# Antibody substitutions against a CSD domain-containing protein from Rubrivirga

Target sequence: MIKGTITQFDARRGTGFVRHHRGDHGIPFSLRHAADHDLAHGDAVEFTVRGGKAGVAAHGVRRVRATS

Starting antibody Fv, with heavy (H:) and light (L:) chains each numbered sequentially: VH: QVQLVQSGAEVKKPGSSVKVSCKASGGSLRFSEVSWVRQAPGQGLEWMGWILPVNGETNYAQKFQGRVIITADESSNTAYMELNSLKSEDTAVYYCAKQKNRDPSVRSPGSGLTFEIWGQGTMVTVSS VL: DIVLTQTPLSLPVSLGDQASISCRSSQSLVDSDGDNLLHWYLQKPGQSPKLLIYKASNRASGVPDRFSGSGSGTDFTLKISRVEAEDLGVYFCSQNYEDSPVTFGAGTKLELK

Backbone model:
Amino acid sequence: MIKGTITQFDARRGTGFVRHHRGDHGIPFSLRHAADHDLAHGDAVEFTVRGGKAGVAAHGVRRVRATS
Amino acid sequence: QVQLVQSGAEVKKPGSSVKVSCKASGGSLRFSEVSWVRQAPGQGLEWMGWILPVNGETNYAQKFQGRVIITADESSNTAYMELNSLKSEDTAVYYCAKQKNRDPSVRSPGSGLTFEIWGQGTMVTVSS
Amino acid sequence: DIVLTQTPLSLPVSLGDQASISCRSSQSLVDSDGDNLLHWYLQKPGQSPKLLIYKASNRASGVPDRFSGSGSGTDFTLKISRVEAEDLGVYFCSQNYEDSPVTFGAGTKLELK
């Protein structure tokens, strides 16, 4: 799992962007492929990345859970 | 701004292999699909495949399946295309190409195979 | 594979002329979002291709407004309102429609009369 932050989220459309901490661009995601559905701008998240005909996308997006 | 710089021209004999490098500067390739496209002299462009460096995922055009190997090395920010069993018809300029990196705050509908950034091209000549 | 047929293959012009280049697809390039997955590139002699227009009608960054794209489905047009010397070269259309490999048209050479 890759860690990052939600940099934009459109709750009406169910789509947004995540950024890896060292990344230089946003990775799009859709709630259709997310693990959590109450995501918001600024949330710390973890995800996987897939390529494809429509381009790169984040999958399995979920908020990072506290471990302490 | 991301720049792609390719290795130099090569002259090869039929039956041999070639490996072309594509080094990025000004940005990471890690989360970008990097494509290879070739152009035979006086002819059009032919897409060969792409790699996603973060996980090594590849997609090859069927014409090149079994002969092309596309790889990436994240530590050197470099993608590679190797073409095996070369024939005279493989004589071409080989380009690496990718989309520009997107602003994290801007939604971009997926069309991930628009080529906004191109390497300078690498001439590969296959002759006996 | 999706075939892109460009016409004309050679387009002689004088500087200041309008120019029009056609690209016809063997099938519709409209995706489920309504976008036309057809793009235009210019390749000048000795140079790499450069993206001009994406998704049929959107100019790429830094492309002058004398370039415009239009069309939908299977028929697409690139227009140059007033040809300048820097516009000379070969124009390619390209598609990245979902279930097909990326393909390119054969090119249209824009050249002086």
């Amino acid at each position: 799992m890759i860690k990052g932050t939600i940099t934009q989220f459109d709750a009406r459309r169910g789509t947004g962007f995540v950024r890896h901490h060292r990344g230089d661009h946003g990775i799009p995601f859709s709630l259709r492929h997310a693990a959590d559905h109450d995501l918001a701008h600024g949330d710390a998240v973890e995800f996987t990345v897939r390529g494809g005909k429509a381009g790169v996308a984040a999958h399995g997006v979920r908020r990072v859970r506290a471990t302490s | 701004q991301v720049q792609l710089v390719q290795s130099g021209a090569e002259v090869k004999k039929p039956g041999s292999s070639v490996k072309v490098s594509c080094k990025a500067s000004g940005g990471s390739l890690r989360f970008s699909e990097v494509s290879w496209v070739r152009q035979a002299p006086g002819q059009g462009l032919e897409w060969m495949g792409w790699i996603l460096p973060v996980n090594g995922e590849t997609n090859y055009a069927q014409k090149f399946q079994g002969r092309v190997i596309i790889t990436a090395d994240e530590s050197s920010n470099t993608a590679y295309m190797e073409l095996n069993s070369l024939k005279s018809e493989d004589t071409a300029v080989y380009y690496c190409a990718k989309q520009k990196n997107r602003d994290p705050s801007v939604r971009s509908p997926g069309s991930g195979l628009t080529f906004e950034i191109w390497g300078q091209g690498t001439m590969v000549t296959v002759s006996s | 594979d999706i075939v892109l047929t460009q016409t004309p293959l050679s387009l002689p012009v004088s500087l200041g002329d309008q120019a029009s280049i056609s690209c016809r697809s063997s099938q519709s390039l409209v995706d489920s979002d309504g976008d036309n997955l057809l793009h235009w590139y210019l390749q000048k002699p000795g140079q790499s291709p450069k993206l001009l227009i994406y998704k049929a009608s959107n100019r790429a960054s830094g492309v002058p407004d004398r370039f415009s794209g239009s069309g939908s489905g299977t028929d697409f047009t690139l227009k140059i309102s007033r040809v300048e010397a820097e516009d000379l070269g070969v124009y390619f259309c390209s598609q990245n429609y979902e279930d097909s490999p990326v393909t390119f048209g054969a090119g249209t050479k824009l050249e002086l009369k």

All structures and binding outcomes described here were predicted by computation, not measured.

## Proline in place of H:Val54, threonine in place of H:Ser105, tyrosine in place of H:Gly110

These three substitutions sent predicted binding far below that of the starting design, which remained the incumbent. H:Val54 in CDR-H2 had rested against target Val49, while H:Ser105 and H:Gly110 in CDR-H3 had only grazed target Gln8 and Ala54, respectively. The variant could not be placed reliably on the target. Proline restricts the backbone, and replacing glycine removes flexibility, so either loop may have been distorted, but no single substitution could be blamed.

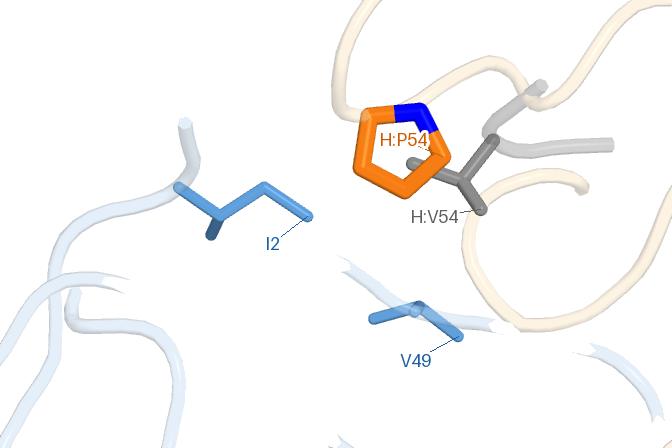
Proline in place of H:Val54 near target Ile2 and Val49, with the old side chain gray, the new one orange and target residues blue. Each close-up shows one of several predicted models, with close polar atoms joined by dashes; the discussion ignores those that don't recur across predictions.

## Tyrosine in place of H:Leu113

The predicted outcome of tyrosine in place of H:Leu113 was an improvement, and this design became the incumbent. The leucine, in CDR-H3, had made no consistent contact, whereas the longer aromatic side chain reached target Ala54. Elsewhere in the loop, H:Asp103 settled against target Phe17 and Gly26 and hydrogen-bonded to the Gly26 backbone. The gain may have come from the ring, the reseated loop or both.

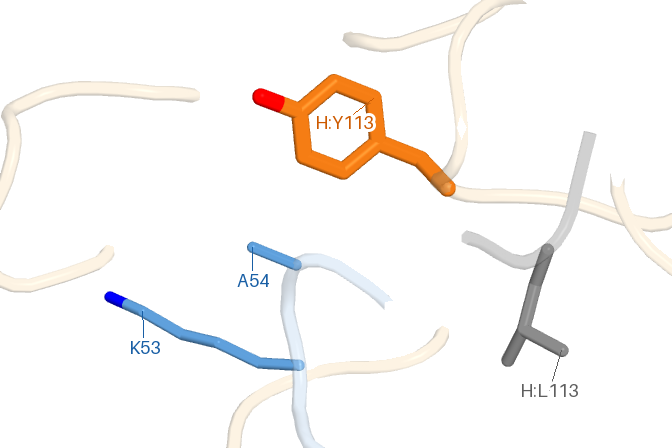
Tyrosine in place of H:Leu113, with target Lys53 and Ala54.

## Glutamine in place of H:Glu57

With glutamine in place of H:Glu57, the antibody was a worse predicted binder than the incumbent, and the change was dropped. The CDR-H2 glutamate had only brushed target Arg50 and Gly51. Glutamine lay against Gly51 and hydrogen-bonded to its backbone, and H:Pro104 gained contact with target Gly26, but H:Asp103 lost its hold on Phe17 and Gly26. The local gain may have been outweighed by that shift in CDR-H3.

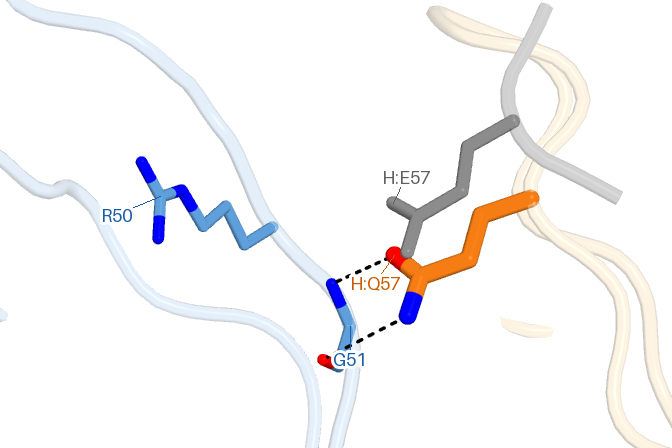
Glutamine in place of H:Glu57, with target Arg50 and Gly51.

## Leucine in place of H:Glu33, serine in place of L:Asp99

According to the model, this pair probably enhanced recognition of the target, and it became part of the incumbent. H:Glu33 in CDR-H1 had touched target Gly51 and Val56 and hydrogen-bonded to the Gly52 backbone. Leucine gave up that bond and nestled against Gly55 and Val56, a plausible fit because covering nonpolar surface with leucine avoids the cost of burying a charge. In CDR-L3, serine grazed target Lys53, where aspartate had made no lasting contact.

The two effects could not be separated. H:Asp103 again lost its contacts, so these were evidently dispensable here.

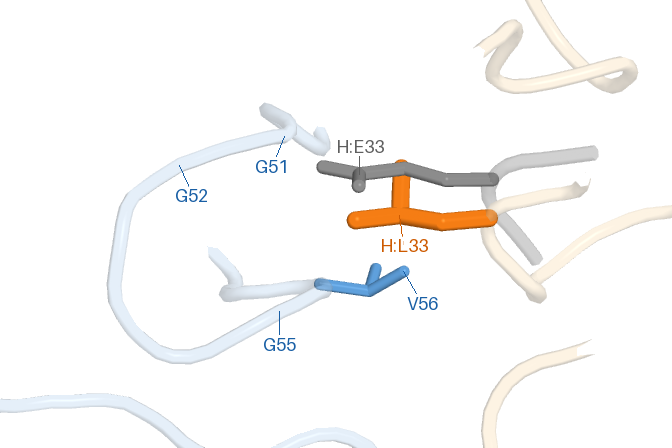
Leucine in place of H:Glu33, with target Gly51, Gly52, Gly55 and Val56.

## Glutamine in place of H:Glu57, alongside H:Leu33 and L:Ser99

In this background, glutamine in place of H:Glu57 left predicted binding about where it was, and the incumbent stood. Glutamate now already hydrogen-bonded to the backbone of target Gly51. Glutamine kept that bond and added packing on Gly51, while the backbone of H:Ser28 gained a bond to target Asp24. These additions brought no clear benefit, but the earlier penalty was gone, suggesting that this substitution depended on its surroundings.

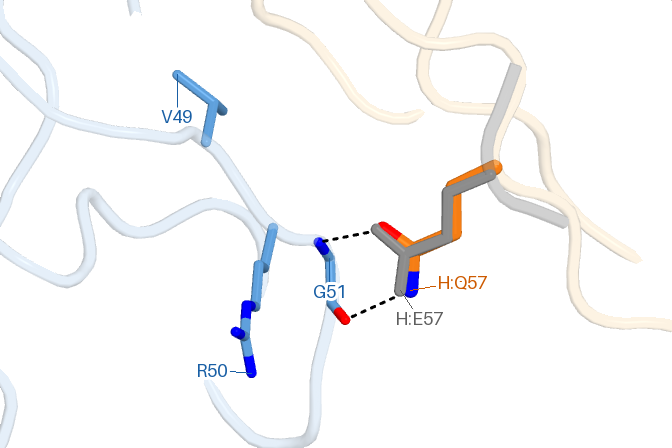
Glutamine in place of H:Glu57, with target Val49, Arg50 and Gly51.

## Histidine in place of H:Asn101

Histidine in place of H:Asn101 was expected to leave the complex essentially unchanged, and it was not adopted. The CDR-H3 asparagine had packed against target His25 and hydrogen-bonded to it, whereas histidine only skimmed target Pro28. Losing those contacts at no evident cost suggested that they contributed little.

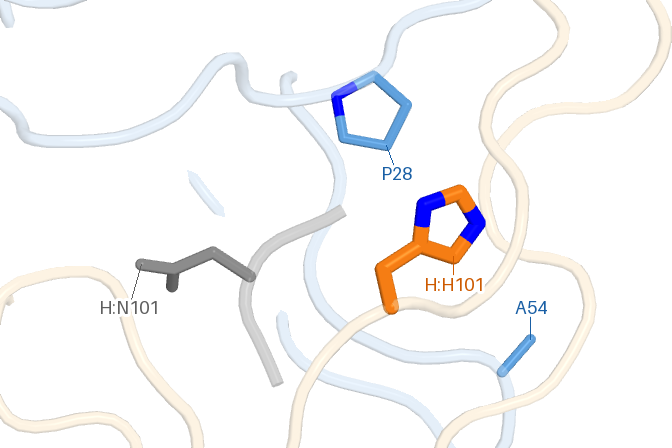
Histidine in place of H:Asn101, with target Pro28 and Ala54 and the old binder laid onto the new pose.

## Histidine in place of H:Gln99

Histidine in place of H:Gln99 raised predicted binding and was carried forward. Neither residue, at the base of CDR-H3, held a persistent contact with the target, so the contacts did not explain the gain. An effect on the shape of the loop was one possibility.

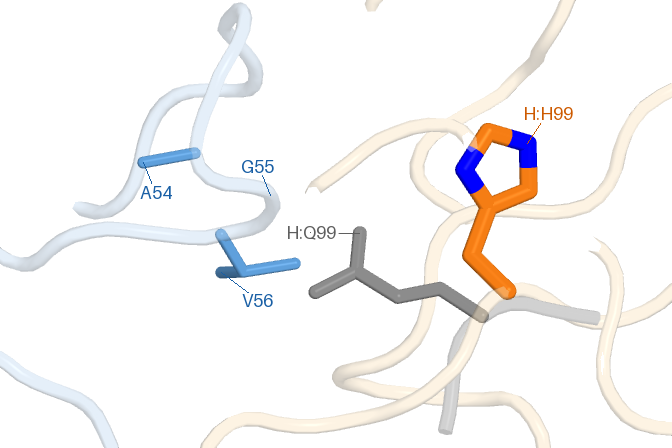
Histidine in place of H:Gln99, with target Ala54, Gly55 and Val56.

## Serine in place of H:Gly27

The computed outcome of serine in place of H:Gly27 was no real change, so glycine stayed. In CDR-H1, glycine had scarcely reached target Asp24, and serine formed a hydrogen bond to it. An exposed hydrogen bond often adds little because both partners must give up bonds to water, which may have been the case here.

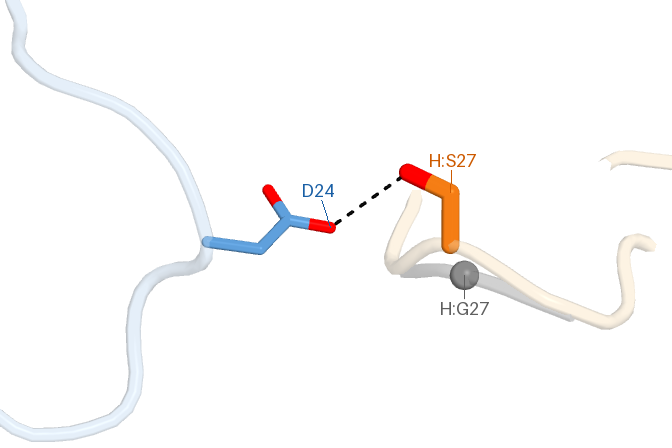
Serine in place of H:Gly27, with target Asp24.

## Phenylalanine in place of H:Leu52

The variant with phenylalanine in place of H:Leu52 was predicted to be a far worse binder than the incumbent and was discarded. The CDR-H2 leucine had fitted against target Val49, Arg50 and Val56. With phenylalanine, no dependable binding arrangement emerged. Both residues are hydrophobic, so the likely problem was shape: a broad, rigid ring may not fit where a branched aliphatic side chain did.

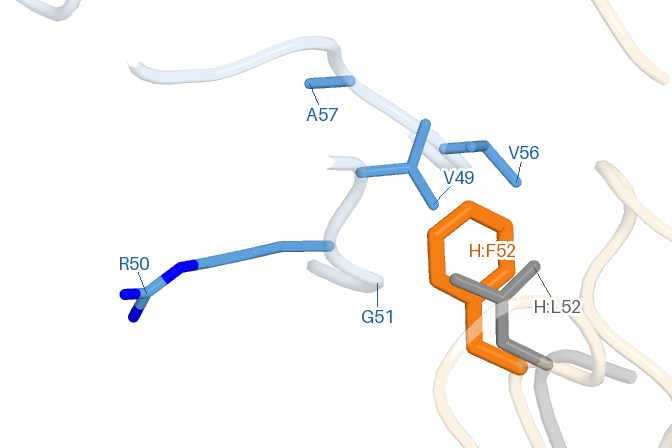
Phenylalanine in place of H:Leu52, laid onto the earlier design's pose, with target Val49, Arg50, Gly51, Val56 and Ala57.

## Lysine in place of H:Phe31, tyrosine in place of H:Trp50, aspartate in place of H:Tyr113

Together these substitutions probably impaired recognition severely, according to the model, and none was kept. H:Phe31 in CDR-H1 had lain against target Ile2, His20, Gly23 and Ile27, with its backbone hydrogen-bonded to His25. H:Trp50 in CDR-H2 had covered target Gly51, and H:Tyr113 now leaned on Lys53. The variant's position on the target was uncertain. Replacing two aromatic rings with charges and shrinking a third plausibly removed too much packing, though the individual costs were unknown.

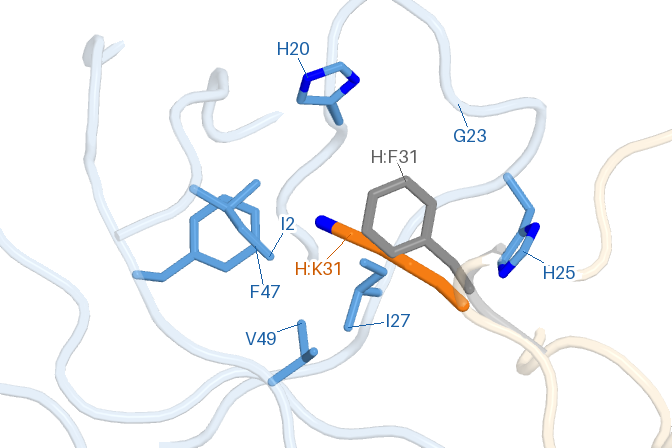
Lysine in place of H:Phe31, laid onto the earlier design's pose, with target Ile2, His20, Gly23, His25, Ile27, Phe47 and Val49.

## Proline in place of H:Phe31

With proline in place of H:Phe31, predicted binding was greatly diminished, and the incumbent was retained. No trustworthy complex was obtained. Proline is much shorter than phenylalanine, lacks a backbone NH and constrains the loop, so it could have disrupted both the packing around target Ile2, His20 and Ile27 and the backbone bond to His25. Changing this position alone was enough for a large loss.

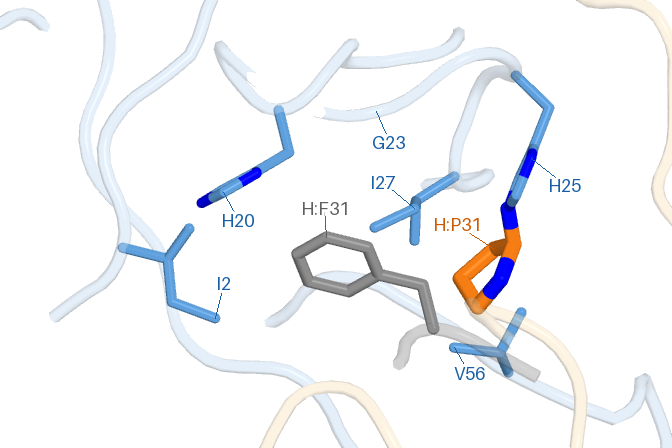
Proline in place of H:Phe31, with target Ile2, His20, Gly23, His25, Ile27 and Val56.

## Arginine in place of H:Asn101

Arginine in place of H:Asn101 was expected to weaken the complex greatly and was rejected. It kept asparagine's packing on target His25 and added a hydrogen bond to that residue, but the bond from the H:Phe31 backbone to His25 disappeared. Since histidine had been tolerated here, the long, charged arginine may have interfered specifically by competing for His25.

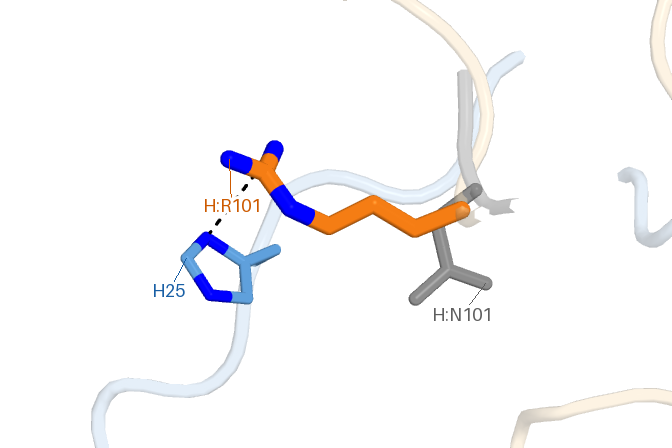
Arginine in place of H:Asn101, with target His25.

## Glutamate in place of H:Ser28, arginine in place of H:Gly112

This pair brought predicted binding down sharply, and the incumbent held. In CDR-H1, glutamate only grazed target Asp24, as serine had, but put like charges near each other. In CDR-H3, arginine pressed on target Ala54 and Gly55, which glycine had just brushed. H:Glu57 gained packing on target Gly51, but H:Leu33 lost Gly55 and H:Phe31 lost its backbone bond to His25. Repulsion, crowding or both could have been responsible.

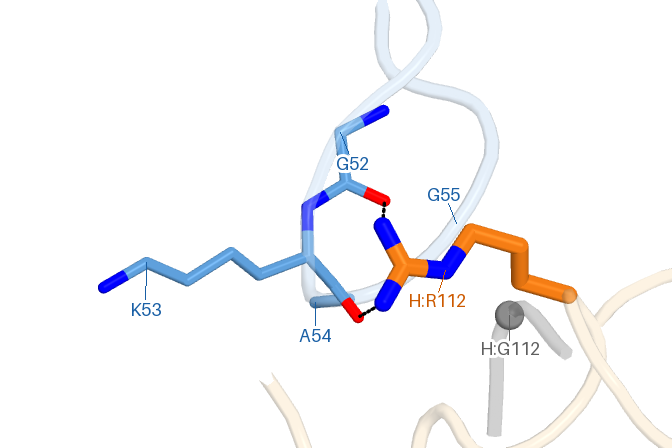
Arginine in place of H:Gly112, with target Gly52, Lys53, Ala54 and Gly55.

## Leucine in place of H:Phe31

The predicted outcome of leucine in place of H:Phe31 was a loss, and phenylalanine stayed. Leucine still touched target His20 and Ile27 and picked up Val49, but the contacts with Ile2 and Gly23 went, as did the backbone bond to His25. The loss was milder than with proline, suggesting that a medium-sized hydrophobic side chain could partly fill a site better suited to a full ring.

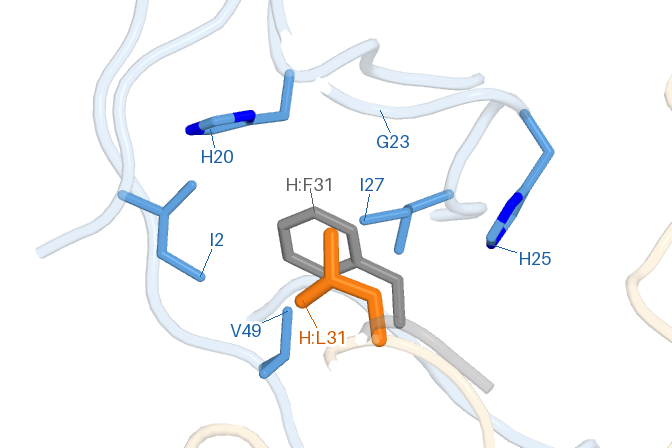
Leucine in place of H:Phe31, with target Ile2, His20, Gly23, His25, Ile27 and Val49.

## Aspartate in place of H:Asn55

Aspartate in place of H:Asn55 gave a worse predicted binder than the incumbent and was set aside. The CDR-H2 asparagine had hydrogen-bonded to the backbone of target Val49, while aspartate made only glancing contact. The two are similar in shape, but aspartate normally cannot donate a hydrogen bond, so the site probably needed the amide as a donor to a backbone carbonyl.

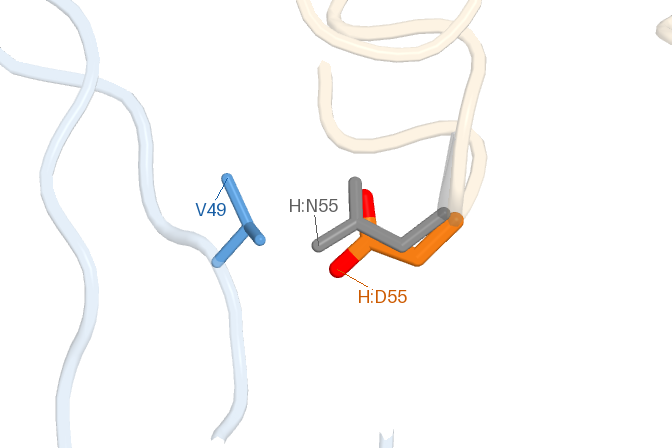
Aspartate in place of H:Asn55, with target Val49.

## Glutamine in place of H:Glu57, aspartate in place of L:Leu37, proline in place of L:Tyr97

The model indicated that this combination probably enhanced recognition, and it became the incumbent. Glutamine again kept the bond to the backbone of target Gly51 and added packing there. The light-chain positions, in CDR-L1 and CDR-L3, made no sustained target contact before or after. However, H:Gly112 gained a hydrogen bond from its backbone to that of target Ala54. Glutamine alone had not helped in earlier backgrounds, so the light-chain changes may have acted by repositioning CDR-H3, although no design tested them separately.

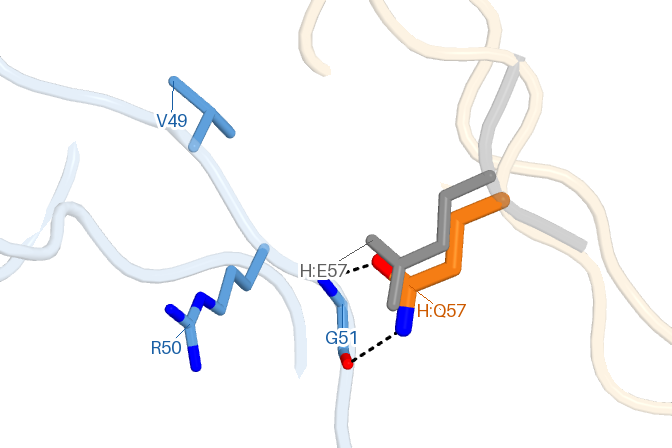
Glutamine in place of H:Glu57, with target Val49, Arg50 and Gly51.

## Lysine in place of H:Phe115

With lysine in place of H:Phe115, modelled binding was much diminished, and the change was dropped. Neither residue steadily touched the target, yet CDR-H3 contacts shifted. H:Arg102 left target Pro28, H:Tyr113 left Lys53, and H:Gly112 lost its bond to Ala54. In exchange, H:Asn101 reached Pro28 and bonded to the Val56 backbone, and L:Glu98 met Lys53. A hydrophobic residue at the base of this loop commonly packs between the antibody's domains, so a charge there may have undermined the loop's support.

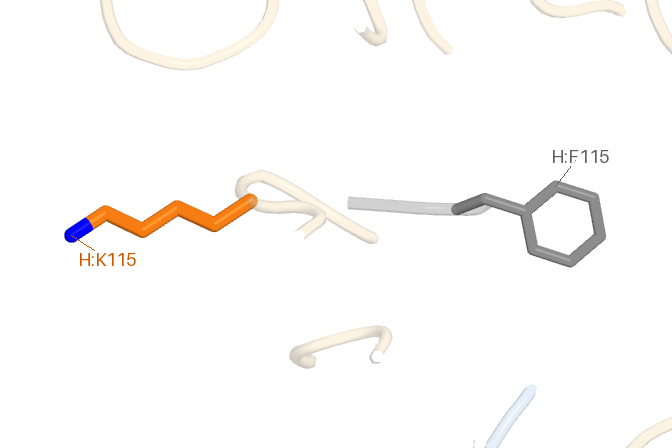
Lysine in place of H:Phe115, with the old binder laid onto the new pose and no target residue close enough to be drawn.

## The final design and what the target wants

The best design overall carried H:Leu33, H:Gln57, H:His99, H:Tyr113, L:Asp37, L:Pro97 and L:Ser99. It was predicted to bind far better than the start, with a confidently modelled interface.

Final sequence: VH: QVQLVQSGAEVKKPGSSVKVSCKASGGSLRFSLVSWVRQAPGQGLEWMGWILPVNGQTNYAQKFQGRVIITADESSNTAYMELNSLKSEDTAVYYCAKHKNRDPSVRSPGSGYTFEIWGQGTMVTVSS VL: DIVLTQTPLSLPVSLGDQASISCRSSQSLVDSDGDNDLHWYLQKPGQSPKLLIYKASNRASGVPDRFSGSGSGTDFTLKISRVEAEDLGVYFCSQNPESSPVTFGAGTKLELK

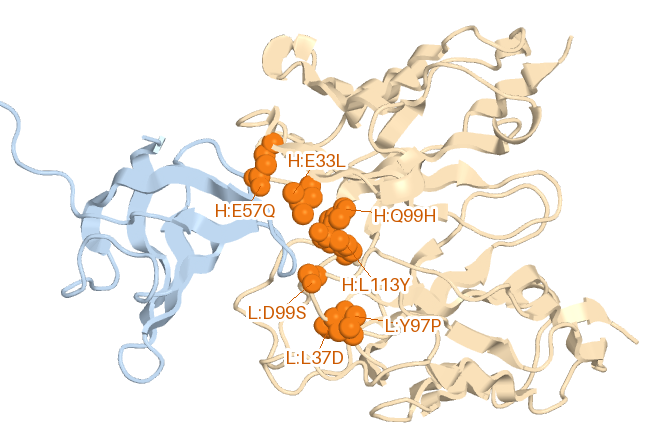
The whole final complex, with the target pale blue, the binder pale orange and side chains that differ from the start as orange spheres.

The predictions favored a heavy-chain interface built on closely fitting hydrophobic side chains. Phenylalanine suited H:31, against target Ile2, His20, Ile27 and Val49, with its backbone bonded to His25. Leucine suited H:52, against Val49, Arg50 and Val56. H:Leu33, introduced as part of a pair, covered Gly55 and Val56, while H:Val54 and H:Trp50 rested on Val49 and Gly51, respectively.

The favored polar contacts engaged the target's backbone: H:Asn55 with Val49, H:Gln57 with Gly51, and H:Gly112 with Ala54. In CDR-H3, the predictions preferred tyrosine at H:113, beside Lys53, and histidine at H:99 and phenylalanine at H:115, both without steady target contact. H:Arg102 lay on target Phe17 and Pro28, and H:Pro104 on Gln8 and Phe17, but neither was varied. Nor was H:Arg30, which remained close to the like charge of target Arg22.

The predictions argued against a smaller residue at H:31, a bulky ring at H:52, aspartate at H:55, arginine at H:101 and lysine at H:115. Extra hydrogen bonds to target Asp24 or His25 brought no predicted benefit in the designs that made them, so the safer course appeared to be preserving the hydrophobic fit and the bonds to the target's backbone.